# Substitutions in a minibinder against a DUF3240 protein

A phenylalanine on one of the target's helices marked this site, with a leucine nearby, glutamates around it and a proline-bearing loop to one side. The target was a DUF3240 domain-containing protein from Sterolibacteriaceae, and the binder was a 94-residue minibinder. All structures and binding outcomes here were computational estimates, and none was measured.

Target sequence: MRPDSDACLKLILPRALEEQVVEFLLHRPQLAGAFVACAVDGHGSSRFMVSAGEEVRGRTERVKIEILTREDMARELVQELRALLPDTNVSYWITAVLAAGSFS

Starting binder: NKFVSPEQEARNQKEIREQLKSFARLTLFILDKQKEYRENGDEKKLREFERFLEELNEIIREYYKLLEEKAPFEKFQKVYEKFEKLEKKVKAEA

Backbone model:
């Protein structure tokens, strides 16, 4: 976790691409020091959450990655991720973080 | 009737995951070089590495289409050969 983290970048991506994105993040520790990933099911008719193929099959195999960092770093990660993942079904949003820390 | 053993399928899936990691590493390499050439004012190299990224993105799009289609492993290998040729050219020009 970066000192002075004030934002959380959240990514929703196909499970098949998880290791590509994780490899990227591991090579950008200045922007994405610590992050977590979990399996999720995407729902809805919007291409924001699901691909066209997944809409037909119903169930989605997605991973959510959450990155706690500074807002400017999160925005830079998004720009580089667009270069990494051309024309892919990846969604993101950035939320404000009121406080972050570790008990140890 | 095609048969791929569970062991061969596991090896193929591991290889696909490693190939996807390779795409990430070359993308990062190109982005870092673009930053270096931009800061140095080397416009010729900057334009060249912008073209390299465009070429890489076309290969990645082709590879992603194979993932969506759940294509046979042989098709992934053909696309990856294009990646290997590009990677060699990029590193030679860096």
């Amino acid at each position: 976790m970066r000192p002075d983290s004030d934002a959380c970048l959240k990514l929703i991506l196909p499970r098949a691409l998880e290791e590509q994105v994780v490899e990227f993040l591991l090579h950008r520790p200045q922007l994405a020091g610590a992050f977590v990933a979990c399996a999720v099911d995407g729902h809805g008719s919007s291409r924001f959450m699901v691909s066209a193929g997944e809409e037909v099959r119903g169930r989605t195999e997605r991973v959510k990655i959450e990155i706690l960092t500074r807002e400017d770093m999160a925005r830079e990660l998004v720009q580089e991720l667009r270069a990494l993942l051309p024309d892919t079904n990846v969604s993101y949003w950035i939320t404000a973080v009121l406080a972050a820390g570790s008990f140890s | 009737n095609k048969f791929v053993s569970p062991e061969q399928e596991a090896r193929n899936q591991k290889e696909i995951r490693e190939q996807l990691k390779s795409f990430a590493r070359l993308t990062l390499f190109i982005l870092d070089k673009q930053k270096e050439y931009r800061e140095n004012g080397d416009e010729k190299k900057l334009r060249e590495f912008e073209r390299f990224l465009e070429e890489l993105n076309e290969i990645i799009r082709e590879y992603y289409k194979l993932l969506e289609e759940k294509a046979p492993f042989e098709k992934f290998q053909k696309v990856y050969e294009k990646f290997e040729k590009l990677e060699k050219k990029v590193k030679a020009e860096a």

Each candidate was made from the parent, the best design up to that point, and compared with it.

## L28F and Y64P

Binder L28, on helix 1, lay against target F24, H27 and R28. Binder Y64, on helix 2, touched target L17 and T88 and hydrogen-bonded to Q20. The pair was predicted to weaken binding greatly, so the starting design remained the parent. No reliable complex emerged, but proline probably disturbed the helix besides removing the tyrosine's contacts.

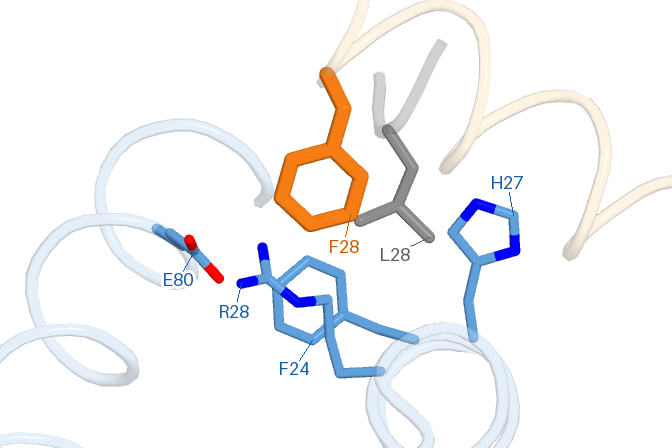
L28F beside target F24, H27 and R28, with the old side chain gray, the new one orange and target residues blue. Here and below, any dashes link polar atoms that lie close in one sampled model; the text goes by what most predictions agree on, which may be fewer bonds.

## R17T and L20K

On binder helix 1, R17 formed a salt bridge with target E19, and L20 rested on target Q20. The candidate was far less likely to bind, by the model, and was dropped. Lysine may have put a charge where nonpolar packing was needed.

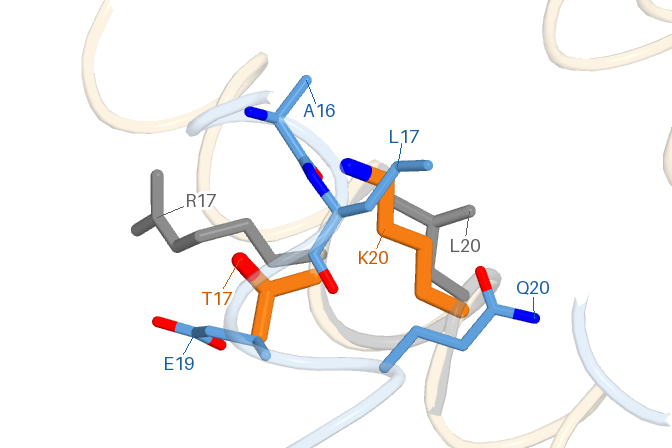
R17T and L20K, overlaid on the parent's pose, near target E19 and Q20.

## F23Y and R25K

Binder F23 grazed target Q20, while its helix 1 neighbor R25 touched target H27 and paired with E23. These substitutions were predicted to be very harmful and were discarded. Both were conservative, but lysine lacks arginine's reach and broad hydrogen-bonding group, which may have mattered at E23.

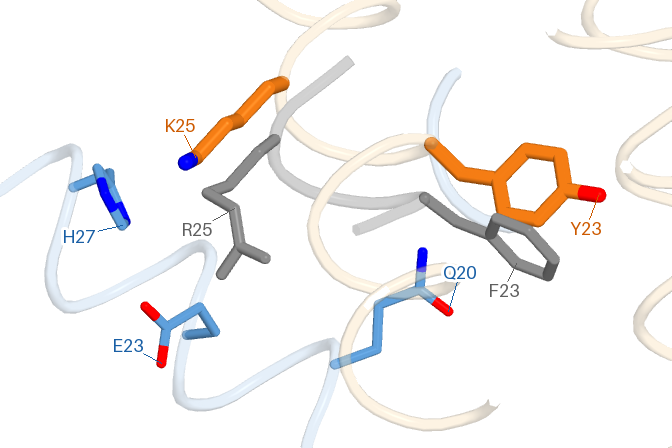
F23Y and R25K with target Q20, E23 and H27.

## L20N and T27K

Binder L20 met target Q20, and T27, further along helix 1, met target L84. Predicted binding diminished sharply, and the parent stayed. Burying a charged lysine against leucine would be costly, although the polar asparagine could also have contributed.

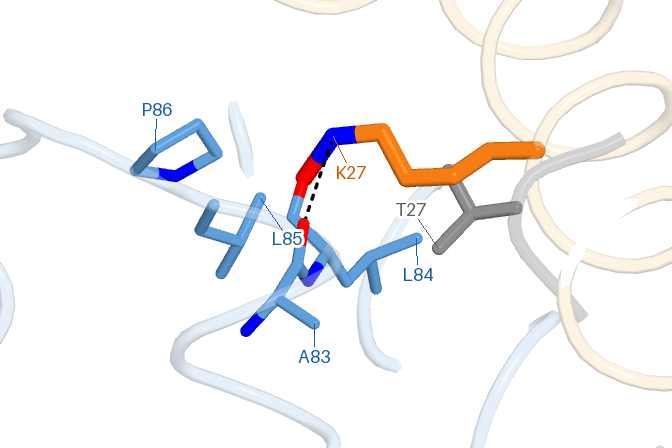
T27K near target A83, L84 and P86.

## L20A and L31F

Binder L20 contacted target Q20, while L31, on the same helix, sat against target E80 and A83. This candidate was predicted to bind much more weakly and was set aside. Alanine may have left a gap, or phenylalanine may have crowded the target helix.

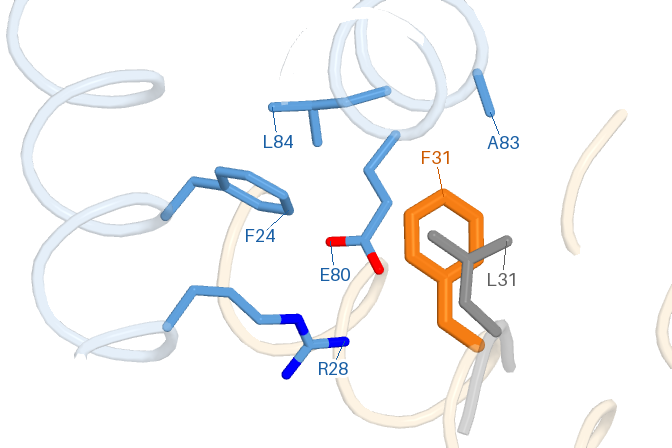
L31F among target F24, R28, E80 and A83.

## L28H and Y64R

The binder's L28 covered target F24, H27 and R28, and its Y64 reached target L17, Q20 and T88. Replacing both was predicted to weaken binding severely, and neither change was kept. Two largely nonpolar surfaces had become polar or charged, plausibly a poor match for F24 and L17.

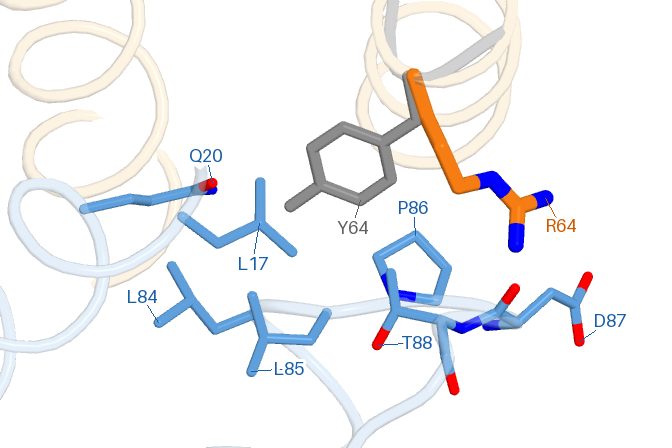
Y64R, placed on the parent's pose, with target L17, Q20 and T88.

## L20F and L31F

Two binder leucines changed, L20 at target Q20 and L31 at target E80 and A83. By the model, binding became far less likely, so both leucines stayed. Hydrophobicity was preserved, suggesting that a rigid ring fitted poorly in at least one place.

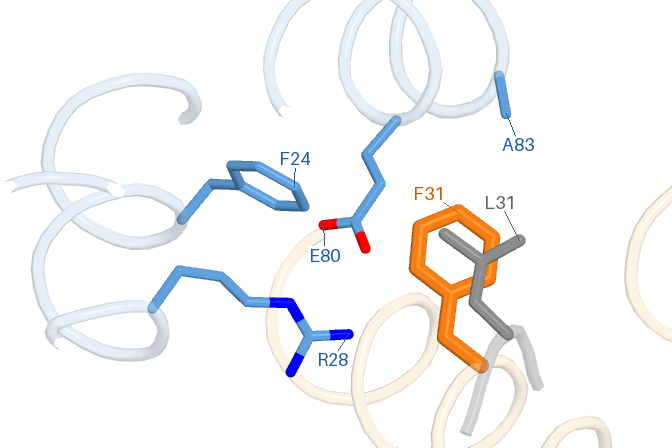
L31F facing target F24, R28, E80 and A83.

## R61F and Y64M

On binder helix 2, R61 lay on target P86 and paired with D87, while Y64 engaged target L17, Q20 and T88. The combination was predicted to diminish binding greatly and went no further. Neither replacement could reproduce the salt bridge to D87 or the hydroxyl's bond to Q20, a possible cause.

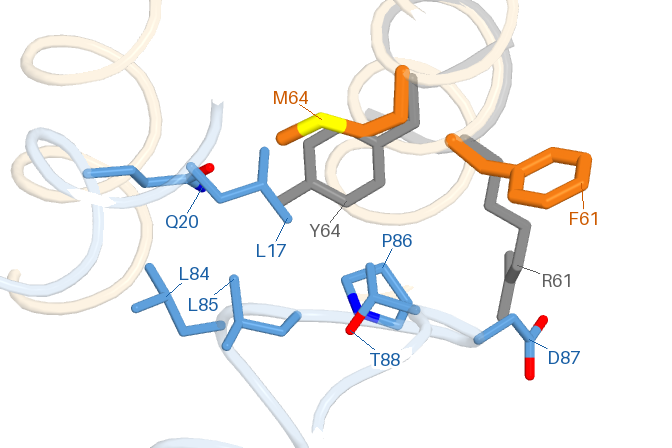
R61F and Y64M, overlaid on the parent's pose, near target L17, Q20, P86 and D87.

## L20T and D32W

Binder L20 leaned on target Q20, and D32, also on helix 1, made a salt bridge to target R28. Much weaker binding was predicted, leaving the parent in place. Tryptophan removed the complementary charge, and the shorter threonine probably packed less well.

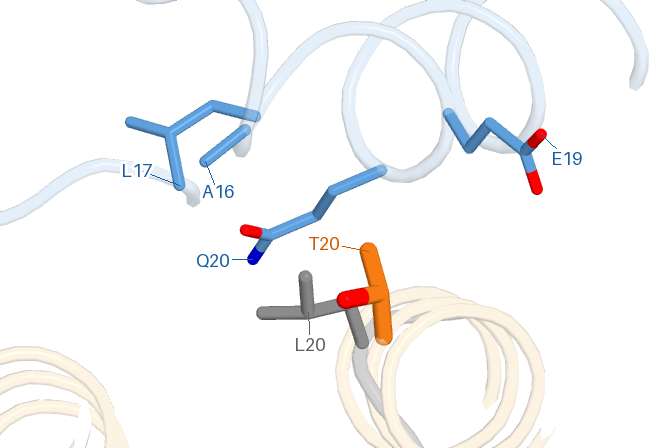
L20T, placed on the parent's pose, beside target L17, E19 and Q20.

## A24S and L28K

On helix 1, binder A24 sat close to target Q20 and E23, and L28 touched target F24, H27 and R28. The pair was predicted to be strongly harmful and was rejected. Lysine may have been repelled by R28, and serine favors helices less than alanine does.

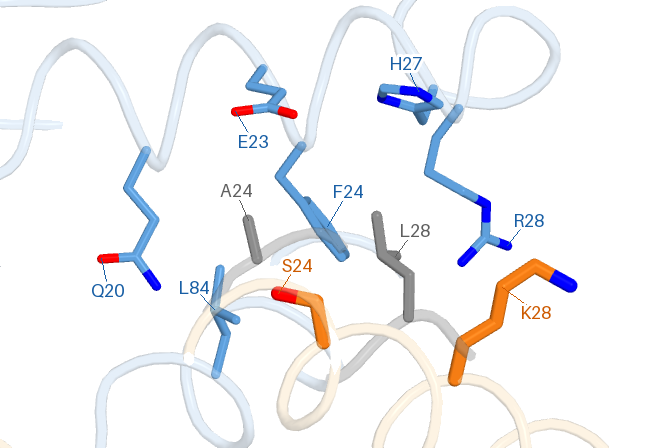
A24S and L28K with target Q20, E23, F24, H27 and R28.

## K21R and L67R

Binder K21, on helix 1, touched target E23 and paired with E19. Binder L67, on helix 2, only brushed target A16 and L17. The candidate was much less likely to bind, by the model, and was abandoned. These contacts offered little explanation, though a new charge near L17 may have been unfavorable.

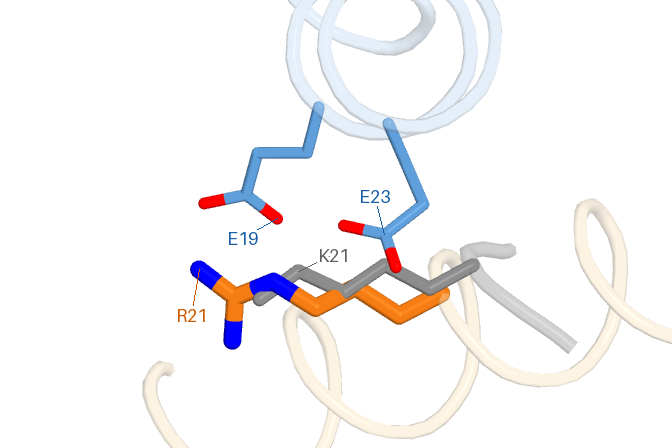
K21R beside target E19 and E23.

## K21R and L31F

The binder's K21 lay by target E19 and E23, and its L31 by target E80 and A83. Together the substitutions were predicted to weaken binding greatly, and the parent was retained. Every candidate containing L31F had fared badly, hinting at crowding, but it was never tested alone.

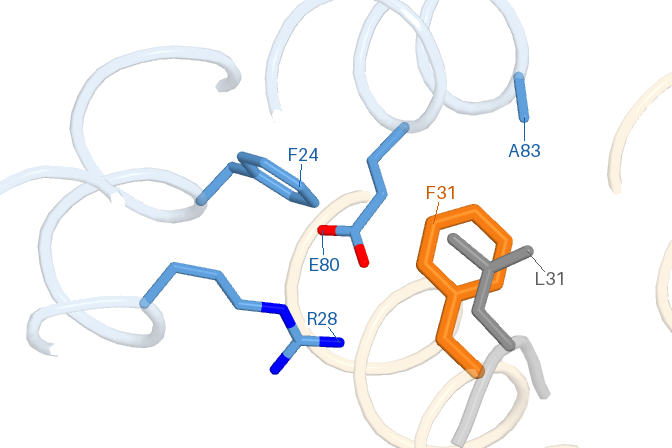
L31F next to target F24, R28, E80 and A83.

## L28H and N57H

Binder L28 nestled against target F24, H27 and R28, and N57, on binder helix 2, touched target P86. Predicted binding fell steeply, so neither histidine was adopted. As with earlier replacements of L28, losing leucine's nonpolar, branched shape was a plausible cause.

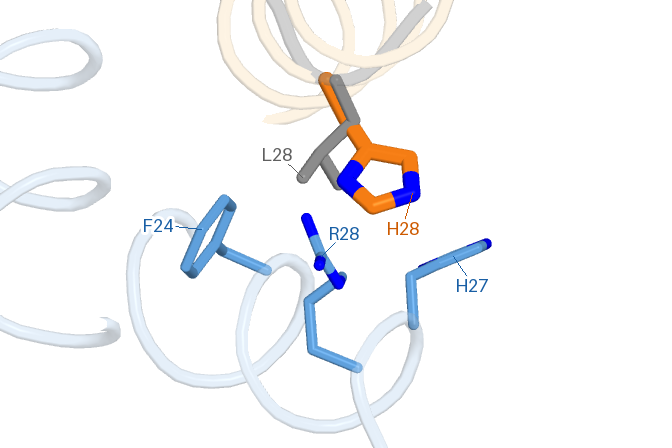
L28H with target F24, H27 and R28.

## L28F and R61M

Binder L28 met target F24, H27 and R28, while binder R61 contacted the target loop at P86 and D87. The candidate was predicted to bind far more weakly and was dropped. Methionine could not form the D87 salt bridge, and phenylalanine may have been too bulky for the leucine's space.

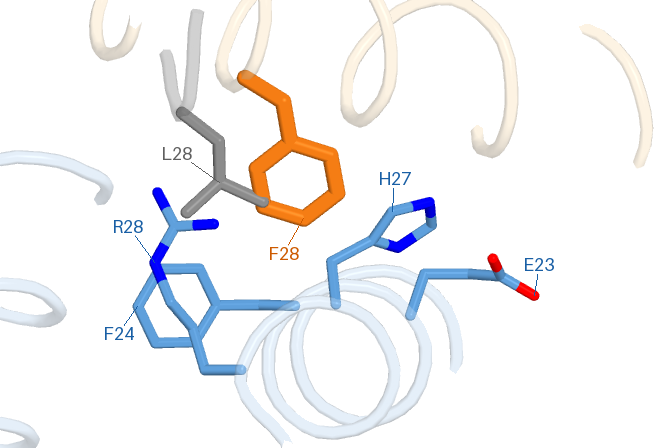
L28F near target E23, F24, H27 and R28.

## K2S and T27I

Binder K2, in a loop, had no lasting contact with the target, whereas T27 touched target L84. The pair was predicted to boost binding greatly, and this candidate became the parent.

Binder S2 likewise made no steady contact, but I27 reached target A83 as well as L84. Isoleucine keeps threonine's branching while replacing its hydroxyl with hydrocarbon, which probably suited this nonpolar patch. That made T27I the likelier contributor, although it was not isolated.

Elsewhere, binder L20 gained contact with target L17 and a backbone hydrogen bond to Q20, and binder A24 shifted from target Q20 and E23 to F24 and L84. Binder R25 lost contact with target H27, and binder E18 came near the like-charged target E19.

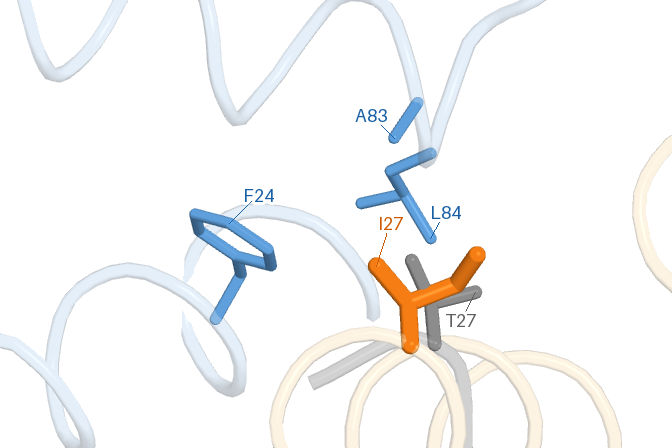
T27I beside target F24, A83 and L84.

## R17Q and A24K

In the new parent, binder R17 paired with target E19, and binder A24 was tucked against target F24 and L84. These substitutions were predicted to be very harmful and were not carried forward. No dependable pose was obtained, but a long, charged lysine probably could not fit alanine's small hydrophobic space.

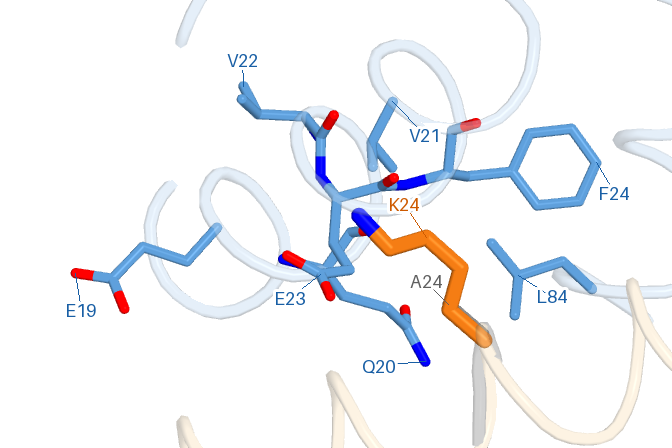
A24K, overlaid on the parent's pose, among target Q20, E23, F24 and L84.

## L20I and L67T

Binder L20 now contacted target L17 and Q20, while binder L67 skimmed L17. The model made this candidate far less likely to bind, and the parent stood. All replacements of L20 had accompanied large losses, suggesting that leucine's exact shape mattered, though each came with a second substitution.

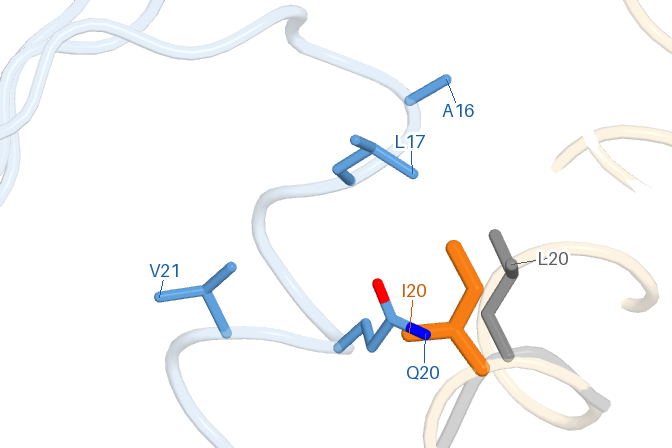
L20I, placed on the parent's pose, near target A16, L17 and Q20.

## R17I and N57Q

Binder R17 held its salt bridge to target E19, and binder N57 touched target P86 and hydrogen-bonded to the A83 backbone. The candidate was predicted to bind more tightly and became the parent.

Binder I17 still lay against E19, so that salt bridge appeared dispensable, and Q57 kept both of the asparagine's interactions. Binder L31 gained packing against target A83, as did binder Y64 against target Q20, and binder E18 no longer sat close to target E19. Better seating and less repulsion may explain the gain, but neither substitution could be credited alone.

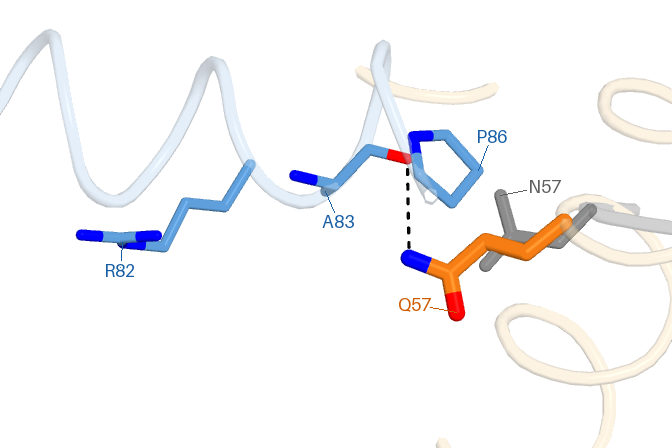
N57Q with target R82, A83 and P86.

## The design with K2S, R17I, T27I and N57Q

This last parent was the best design overall and was predicted to bind far more tightly than the start, with a confidently modelled interface.

Final binder: NSFVSPEQEARNQKEIIEQLKSFARLILFILDKQKEYRENGDEKKLREFERFLEELQEIIREYYKLLEEKAPFEKFQKVYEKFEKLEKKVKAEA

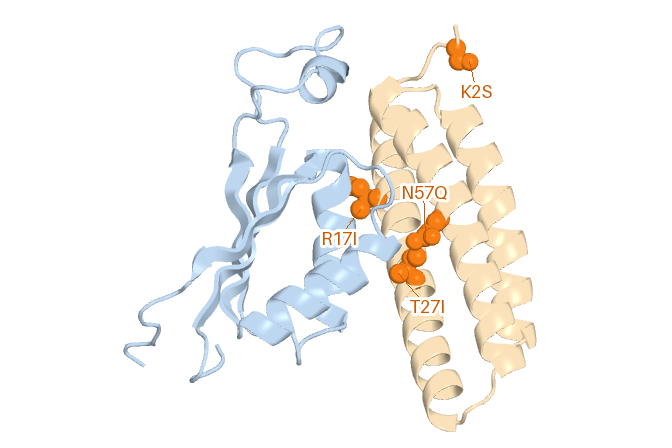
The final complex, with the target pale blue, the binder pale orange and the substituted side chains as orange spheres.

## What the predictions favored

The predictions favored a nonpolar stripe on binder helix 1: leucine at 20 against target L17 and Q20, a small alanine at 24 against F24 and L84, isoleucine at 27 against A83 and L84, and leucines at 28 and 31 against F24 and A83, respectively. Complementary charges bordered it, with binder R25 pairing with target E23, binder D32 with target R28, and binder K35 with target E76 and E80. Position 17 needed no charge.

On helix 2, binder Q57, I60 and R61 covered target P86, with the glutamine bonding to the A83 backbone and the arginine to D87. Binder Y64 supplied a ring for packing and hydrogen bonds to target Q20 and the L84 backbone.

The predictions disfavored candidates with aromatic rings in place of the stripe's leucines, polar or charged residues within the stripe, or replacements of binder K21, R25, D32, R61 or Y64. Because substitutions always came in pairs and the rejected candidates gave no trustworthy pose, these warnings about individual positions remained inferences.